# Minibinder variants against glutathione gamma-glutamylcysteinyltransferase

The target is glutathione gamma-glutamylcysteinyltransferase from Cyanophyceae.

Target sequence: MKDFDNIQLAEFQQPIRCCNVTALAYAMTSLGFTATVDDIFYVTKLPIASVLDDGMTLAETYDTCVKYVENANLPLTVNLEYFDNPSMTMEKFTDIVEKAVVDANDIHILNFNTKIAHNNPNLEGGHFSLLADYNPSSQEIMIADTNPKRYTRFWKCPIDRMYKACVDKDSACDRSRGMIILQKASLN

Starting binder sequence: SSLREQLKARAEEVMAQQDLAEMTFTKLDELIQNTVEEFNLNEEEEGIAASFFLEYFRKFQEAQAQ

The two are predicted to dock like this:
Amino acid sequence: MKDFDNIQLAEFQQPIRCCNVTALAYAMTSLGFTATVDDIFYVTKLPIASVLDDGMTLAETYDTCVKYVENANLPLTVNLEYFDNPSMTMEKFTDIVEKAVVDANDIHILNFNTKIAHNNPNLEGGHFSLLADYNPSSQEIMIADTNPKRYTRFWKCPIDRMYKACVDKDSACDRSRGMIILQKASLN
Amino acid sequence: SSLREQLKARAEEVMAQQDLAEMTFTKLDELIQNTVEEFNLNEEEEGIAASFFLEYFRKFQEAQAQ
Repeated sequence: MKDFDNIQLAEFQQPIRCCNVTALAYAMTSLGFTATVDDIFYVTKLPIASVLDDGMTLAETYDTCVKYVENANLPLTVNLEYFDNPSMTMEKFTDIVEKAVVDANDIHILNFNTKIAHNNPNLEGGHFSLLADYNPSSQEIMIADTNPKRYTRFWKCPIDRMYKACVDKDSACDRSRGMIILQKASLN
Repeated sequence: SSLREQLKARAEEVMAQQDLAEMTFTKLDELIQNTVEEFNLNEEEEGIAASFFLEYFRKFQEAQAQ
């Protein structure tokens, strides 16, 4: 399991509707580059309305991440993966997860449909949270959530259900959901 | 007056007391959560209140862009 000691700070800091920016701050802090939600807004000049009024798509969240990394001059690479990409199969996702959870320099932020991920018809909308672990014996992914007050800090999801939750089309942008990958650049 | 009207009036009252030039997202969220506690709002009502705080803040930012 990844060391998310810094995730505890965000439990008390997740503002209303701000799971995506909180996930960015968590990911960077977990990689050793302390960042707060307010740091993200300040450094990227992201308007508060982008979060509170309109929400943000995976692509908009990715663009914000790239802008922060560039403006703060961080040694991180940032990649975007959509689950409607034909090469993103269940088997590919499982391989990605298995490799990611054992690499301390690799943080995956998942963007998923909450109703599907939690198998709960009373939930609505998308969410952003961090890949924390994978148990290949049970085939369960562990999520470190940006909103532990609502979902608990750590929760388990069958990996095939998370895959389906990420394949789900986001009506805001006529594409699937997906993930943002932050990787700490090699110092050598 | 309706809950919606009360929340709008309260948001305007609270925001008028703030240093909007120094506003941060975490401070804005704190003000919204104080209102949630004051009125014992559920999740849907919290969203309504948040929209009134945001509307006030956006008008300020638009005026500053002059």

All structures and mutation effects described here come from computation, not from experiment.

## Design 1

Is the Leu28→Trp variant predicted to be a stronger binder, a weaker binder, or unchanged?

A much weaker binder. Leu28, in the binder's second helix, only grazes target Ile48 and Leu52. With tryptophan there, the binder cannot be placed reliably on the target. The large indole ring may need more room than this position offers. The starting sequence remains the parent sequence.

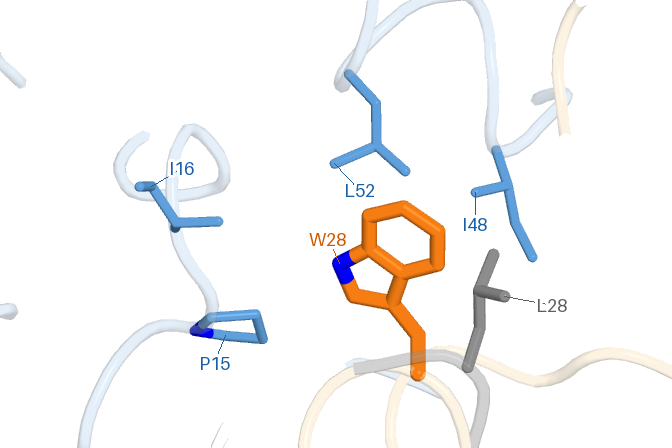
Leu28→Trp near target Pro15, Ile16, Ile48 and Leu52, with the old side chain gray, the new one orange and target residues blue. These views use one predicted model apiece and draw its polar contacts as dashes; some don't hold up in repeat predictions, and the text doesn't count them.

## Design 2

Does Gln61→Glu weaken predicted binding?

No, it strengthens it greatly. Gln61, in the binder's third helix, has no lasting contact with the target. Glutamate rests against target Pro47, Ile48 and Ala49 and hydrogen-bonds to the backbone of the last two. These residues begin a helix, where exposed backbone NH groups probably welcome a negative charge.

Elsewhere, binder Gln33, Phe57 and Arg58 gain contacts, while Phe25 loses touch with target Ile48 and binder Asp29 loses its hydrogen bond to target Ile16. This design becomes the parent sequence.

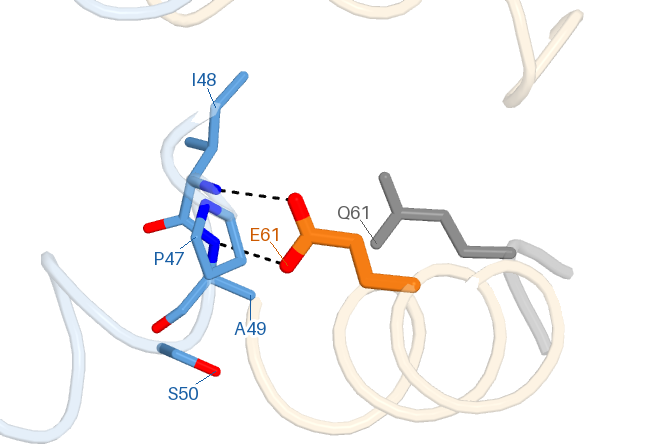
Gln61→Glu beside target Pro47, Ile48, Ala49 and Ser50.

## Design 3

True or false: the Thr26→Asn + Ser51→Tyr variant is predicted to bind better than the parent sequence.

False, it falls far short. In the second helix, asparagine preserves Thr26's hydrogen bonds to target Asp38. In the third, Ser51 hydrogen-bonds to target Arg17, whereas tyrosine finds no stable partner. Binder Leu54 also loses contact with target Ala49 and Asp53. Replacing the small serine looks the likelier cause, though neither mutation is tested alone. Both are dropped.

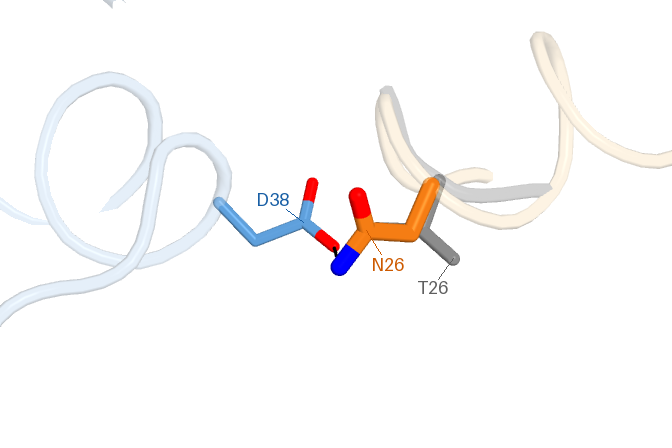
Thr26→Asn beside target Asp38.

## Design 4

How is Arg58→Tyr + Glu61→Leu expected to fare against the parent sequence?

It fares much worse. Binder Arg58 forms salt bridges with target Asp53 and Asp54, and binder Glu61 bonds to the target backbone. Neutral tyrosine cannot form a salt bridge, and leucine's side chain cannot hydrogen-bond. Either loss could matter, but no dependable model of the complex emerges, and the pair is discarded.

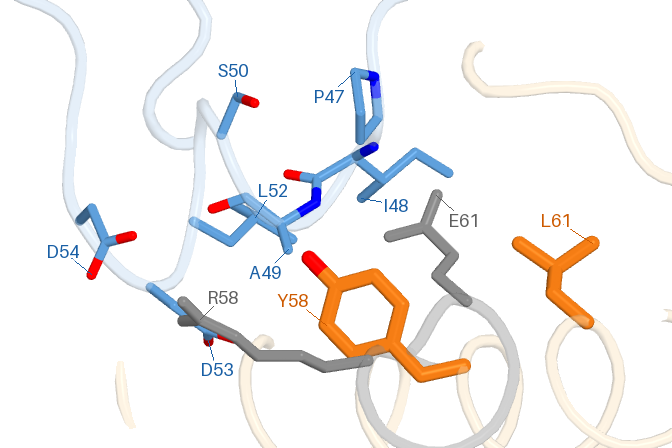
Arg58→Tyr + Glu61→Leu with target Pro47 to Ser50, Asp53 and Asp54.

## Design 5

Does Asp29→Tyr + Ser51→Trp + Glu61→Val affect modelled binding?

It seems to: binding weakens sharply. In the parent sequence, Asp29 brushes target Pro15 and Ile16, Ser51 bonds to target Arg17, and Glu61 bonds to the target backbone. Aromatic or greasy side chains replace all three, plausibly adding crowding while removing hydrogen bonds. The variant's placement is too uncertain to tell, and the parent sequence stays.

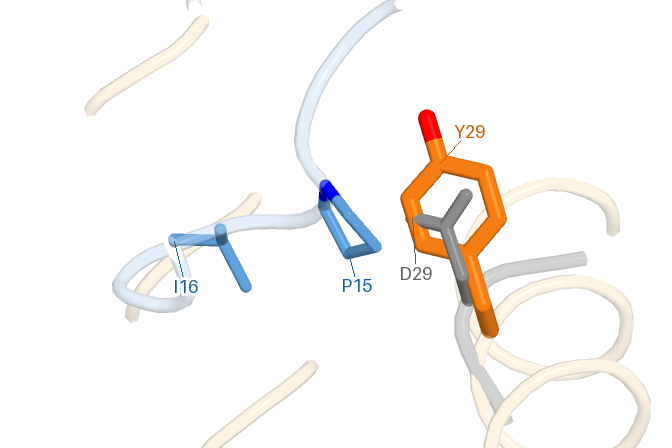
Asp29→Tyr near target Pro15 and Ile16.

## Design 6

Where does Glu43→Leu + Gly47→Glu + Leu54→Ile fall in the predictions: stronger binder, weaker binder, or no change?

Stronger binder. All three positions lie in the binder's third helix. Leu43 gives up Glu43's salt bridge to target Arg150 and leans on target Lys149. Gly47 offers only a backbone hydrogen bond to target Arg17, while its glutamate replacement pairs with target Arg17 and Arg150 and touches Ile16. Binder Ile54 keeps leucine's contacts with target Ala49, Leu52 and Asp53.

An acid within reach of the arginines is an appealing explanation, but its share cannot be separated. All three mutations are carried forward.

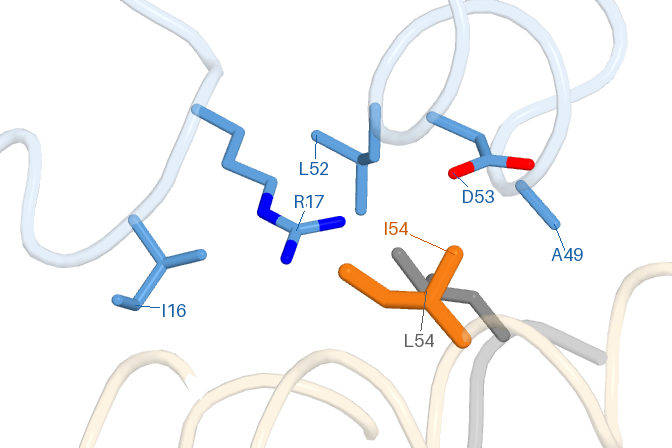
Leu54→Ile with target Ile16, Arg17, Ala49, Leu52 and Asp53.

## Design 7

Is Glu46→Lys + Glu47→Phe + Glu61→Phe predicted to weaken binding?

Yes, severely. Binder Glu46 and Glu47 pair with the target's basic patch of Lys149, Arg17 and Arg150, while binder Glu61 bonds to the target backbone from Ile48 to Ser50. The variant removes all three acids and has no well-defined bound position. Repulsion between the new lysine and target Lys149 may add to the damage. Nothing is kept.

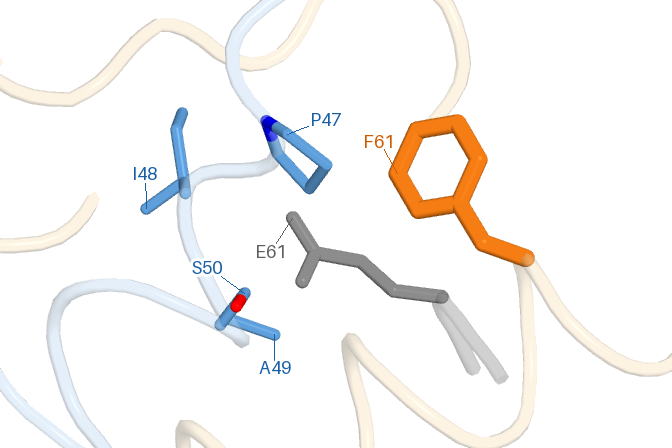
Glu61→Phe beside target Pro47, Ile48, Ala49 and Ser50.

## Design 8

True or false: Glu46→Ala + Glu61→Gln would outperform the parent sequence in computed binding.

False, it would underperform. Alanine loses the salt bridge to target Lys149. Glutamine still touches target Pro47 and bonds to the Ala49 backbone, but the bonds to Ile48 and Ser50 disappear. This agrees with Design 2 in suggesting that a carboxylate suits the site better than a similarly sized amide. Both glutamates stay.

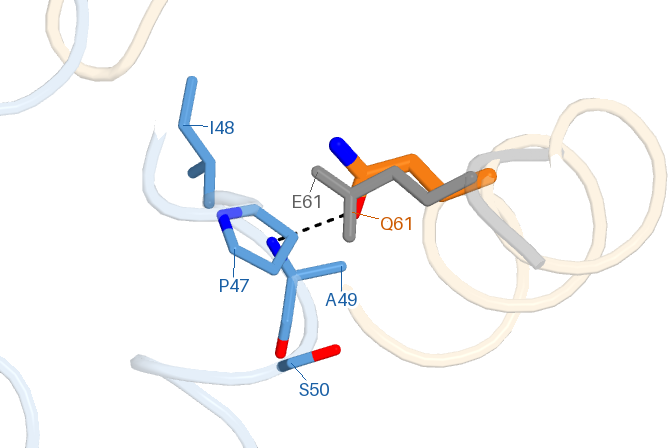
Glu61→Gln beside target Pro47, Ile48, Ala49 and Ser50.

## Design 9

How does Phe25→Val + Glu55→Lys compare with the parent sequence in predicted binding?

It fares better. At the start of the second helix, valine retains phenylalanine's contacts with target Val37 and Phe41 and its backbone hydrogen bond to Asp38, while exchanging target Cys18 and Leu52 for Pro15 and Ile48. In the third helix, Glu55 has no regular partner, but lysine forms a salt bridge with target Asp53. Binder Asp29 also regains its bond to the target's Ile16 backbone.

A better hydrophobic fit, better charge matching or both could be responsible. This design becomes the parent sequence.

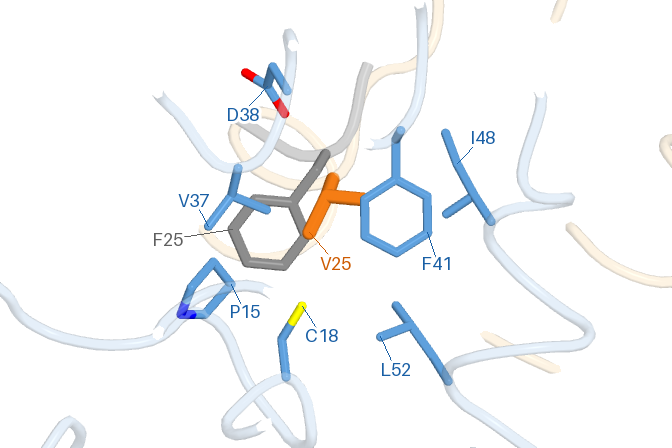
Phe25→Val among target Pro15, Cys18, Val37, Asp38, Phe41, Ile48 and Leu52.

## Design 10

Does Val25→Tyr + Asp29→Leu + Glu46→Val make a difference to expected binding?

Apparently so: binding weakens greatly. Tyrosine leaves target Pro15 and Val37 and reaches Tyr42. Leucine trades aspartate's hydrogen bond to target Ile16 for broad hydrophobic contact, and binder Val46 cannot keep the salt bridge to target Lys149. The whole binder shifts, losing hydrogen bonds from its Gln33 and Ser51. The added packing seems not to repay these polar losses, and the design is set aside.

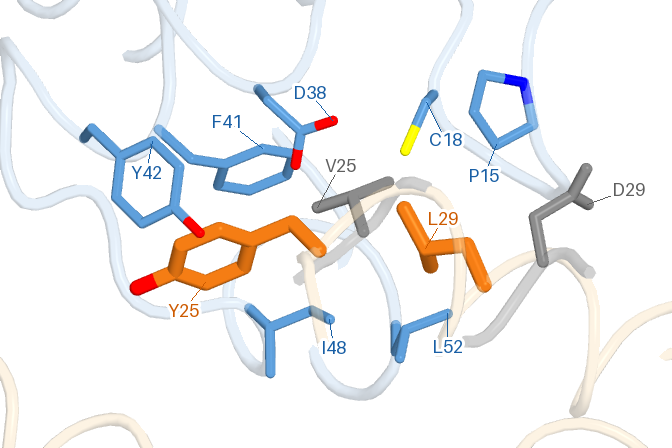
Val25→Tyr + Asp29→Leu among target Pro15, Asp38, Phe41, Tyr42 and Ile48.

## Design 11

Which prediction fits Arg58→Lys: stronger binder, weaker binder, or no change?

Essentially no change. Lysine keeps the salt bridges to target Asp53 and Asp54 and the contact with Ala49, losing only Ser50. Positive charge on a long side chain therefore seems to matter more here than arginine's particular shape. The parent sequence keeps Arg58.

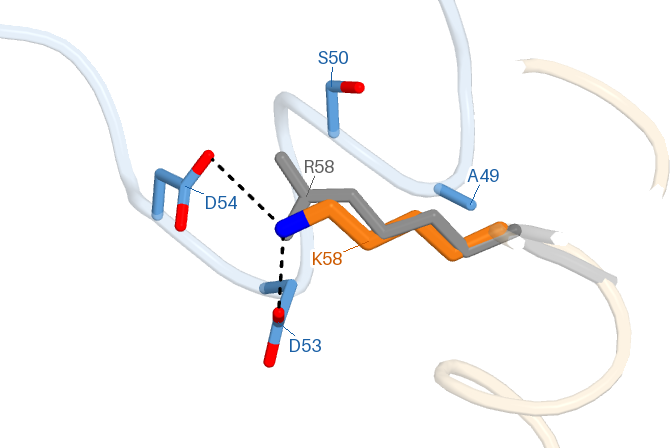
Arg58→Lys facing target Ala49, Ser50, Asp53 and Asp54.

## Design 12

Does Leu43→Trp + Glu46→Tyr + Glu47→Tyr weaken modelled binding?

Yes, it does. Tryptophan lies against target Arg150, as leucine does in the current parent sequence. Both tyrosines touch target Ile16, but the salt bridges to Lys149 and Arg17 vanish, although binder Tyr47 still contacts the latter. Aromatic rings appear to be poor substitutes for acids opposite this basic patch. The mutations are dropped.

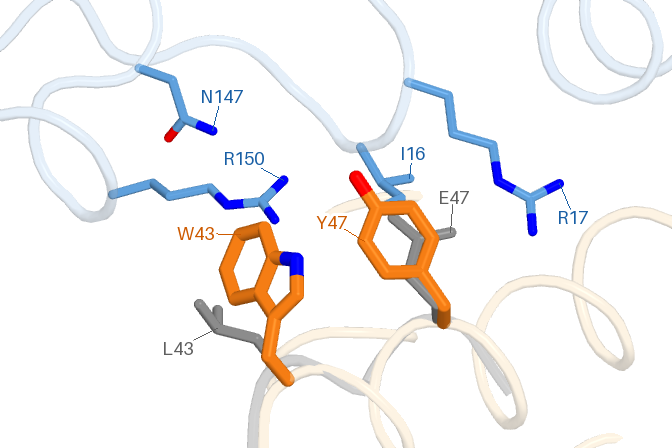
Leu43→Trp + Glu47→Tyr near target Ile16, Arg17, Asn147 and Arg150.

## Design 13

True or false: Glu46→Val + Ile54→Leu + Glu61→Asp is expected to bind better than the parent sequence.

False, it does worse. Valine forfeits the salt bridge to target Lys149, and leucine keeps target Arg17 and Leu52 but loses Ala49 and Asp53. Aspartate preserves the charge at binder position 61 yet makes none of glutamate's hydrogen bonds, probably because it is one carbon shorter. Any of these losses may contribute, and the parent sequence stands.

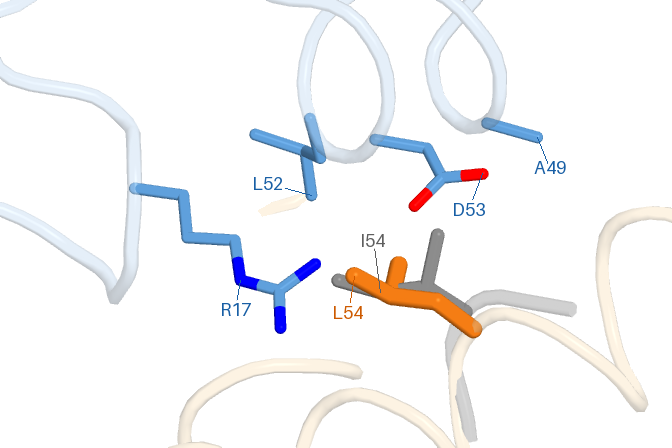
Ile54→Leu among target Arg17, Ala49, Leu52 and Asp53.

## Design 14

Briefly, how is Gln33→Met predicted to fare relative to the parent sequence?

About equally. This second-helix position exchanges a hydrogen bond to target Lys149 for nonpolar contact with target Ile16. Perhaps the two are of similar value, or perhaps neither matters much. The binder retains Gln33.

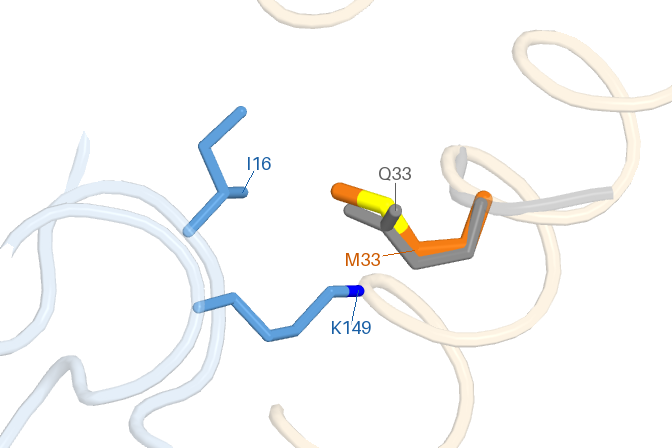
Gln33→Met near target Ile16 and Lys149.

## Design 15

Does Val25→Leu + Ile54→Val + Glu61→Asp alter computed binding?

It seems to: binding becomes far weaker. Leucine keeps Val25's contacts and adds target Cys18 and Leu52. However, the smaller valine at binder position 54 no longer reaches target Arg17 or Ala49, and aspartate again misses the backbone hydrogen bonds. Shortening both third-helix side chains may be costly, though leucine's extra bulk could also hurt. None is carried forward.

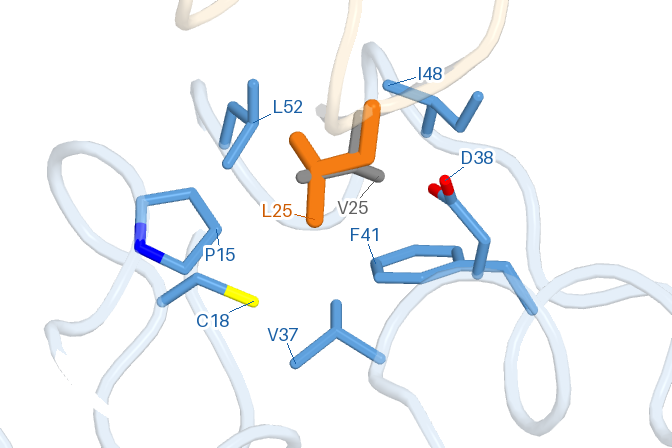
Val25→Leu among target Pro15, Cys18, Val37, Phe41, Ile48 and Leu52.

## Design 16

Is Ile54→Val + Phe57→Ser + Arg58→Tyr modelled as a stronger binder, a weaker binder, or unchanged?

A far weaker binder. Valine again loses target Arg17 and Ala49. Serine still touches target Ile48 and Ala49, but offers much less nonpolar surface than phenylalanine. Tyrosine makes hydrogen bonds to target Asp53 and Asp54 in place of salt bridges, and binder Lys55 loses its salt bridge too. Thinner packing and lost charge pairing plausibly combine. The parent sequence is unchanged.

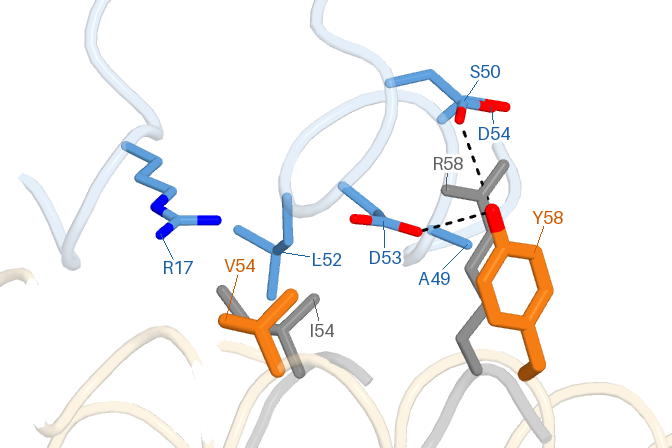
Ile54→Val + Arg58→Tyr with target Arg17, Ala49, Leu52, Asp53 and Asp54.

## Design 17

Does Thr24→Lys + Glu61→Trp weaken predicted binding?

No, binding looks about the same. Thr24, in the loop before the binder's second helix, skims target Asp38 and Ile48, while lysine settles against that aspartate. Tryptophan loses Glu61's hydrogen bonds and only grazes target Ala49. The contacts do not explain the tie. Lysine near an acid might compensate, but neither mutation is tested alone, and neither is adopted.

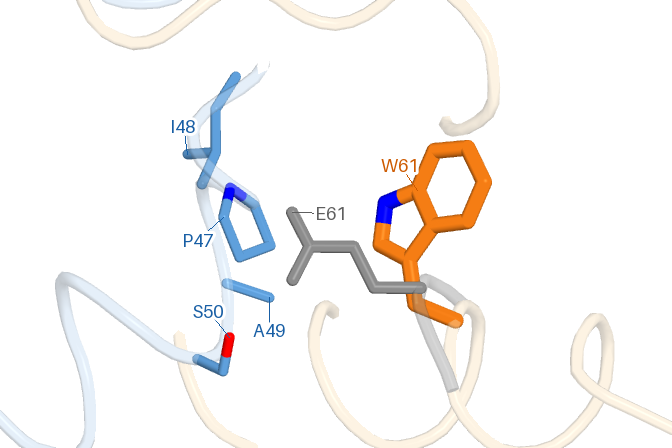
Glu61→Trp beside target Pro47, Ile48, Ala49 and Ser50.

## What this target wants from a binder

Design 9 is the best overall, with a confidently modelled interface and far better predicted binding than the start. It carries Phe25→Val + Glu43→Leu + Gly47→Glu + Leu54→Ile + Glu55→Lys + Gln61→Glu.

Final binder sequence: SSLREQLKARAEEVMAQQDLAEMTVTKLDELIQNTVEEFNLNLEEEEIAASFFIKYFRKFEEAQAQ

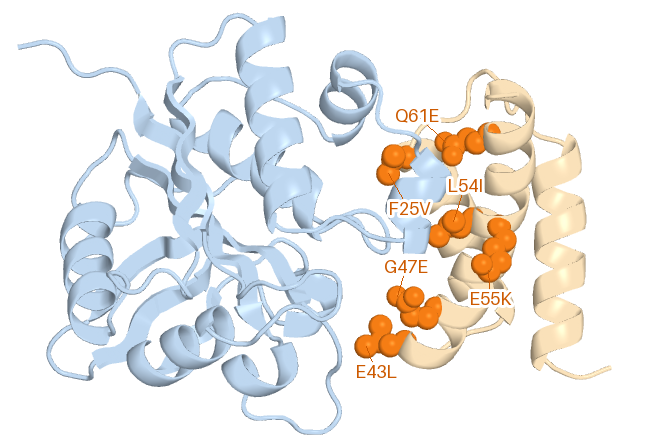
The final complex, with the target pale blue, the binder pale orange and side chains that differ from the start as orange spheres.

The predictions favor a third helix whose charges complement the target: acids at binder positions 46 and 47 facing target Lys149 and Arg17, and bases at 55 and 58 facing the target's Asp53 and Asp54 patch. Either arginine or lysine serves at 58. Glutamate at 61, bonding to the target backbone from Ile48 to Ser50, is the only gain traced to a single mutation, although the tie with Thr24→Lys + Glu61→Trp suggests it is not indispensable.

For packing, they favor binder Val25 against target Pro15, Val37, Phe41 and Ile48, with binder Ile54 and Phe57 covering target Ile48, Ala49 and Leu52. Small polar residues at binder positions 26, 29 and 51 supply hydrogen bonds to target Asp38, Ile16 and Arg17, while position 33 accepts glutamine or methionine.

The predictions disfavor tryptophan at binder position 28. On the less direct evidence of combined mutations, they also discourage aromatic rings at 29, 47, 51 and 58, shorter side chains at 54, 57 and 61, and removing the acids opposite the target's basic patch.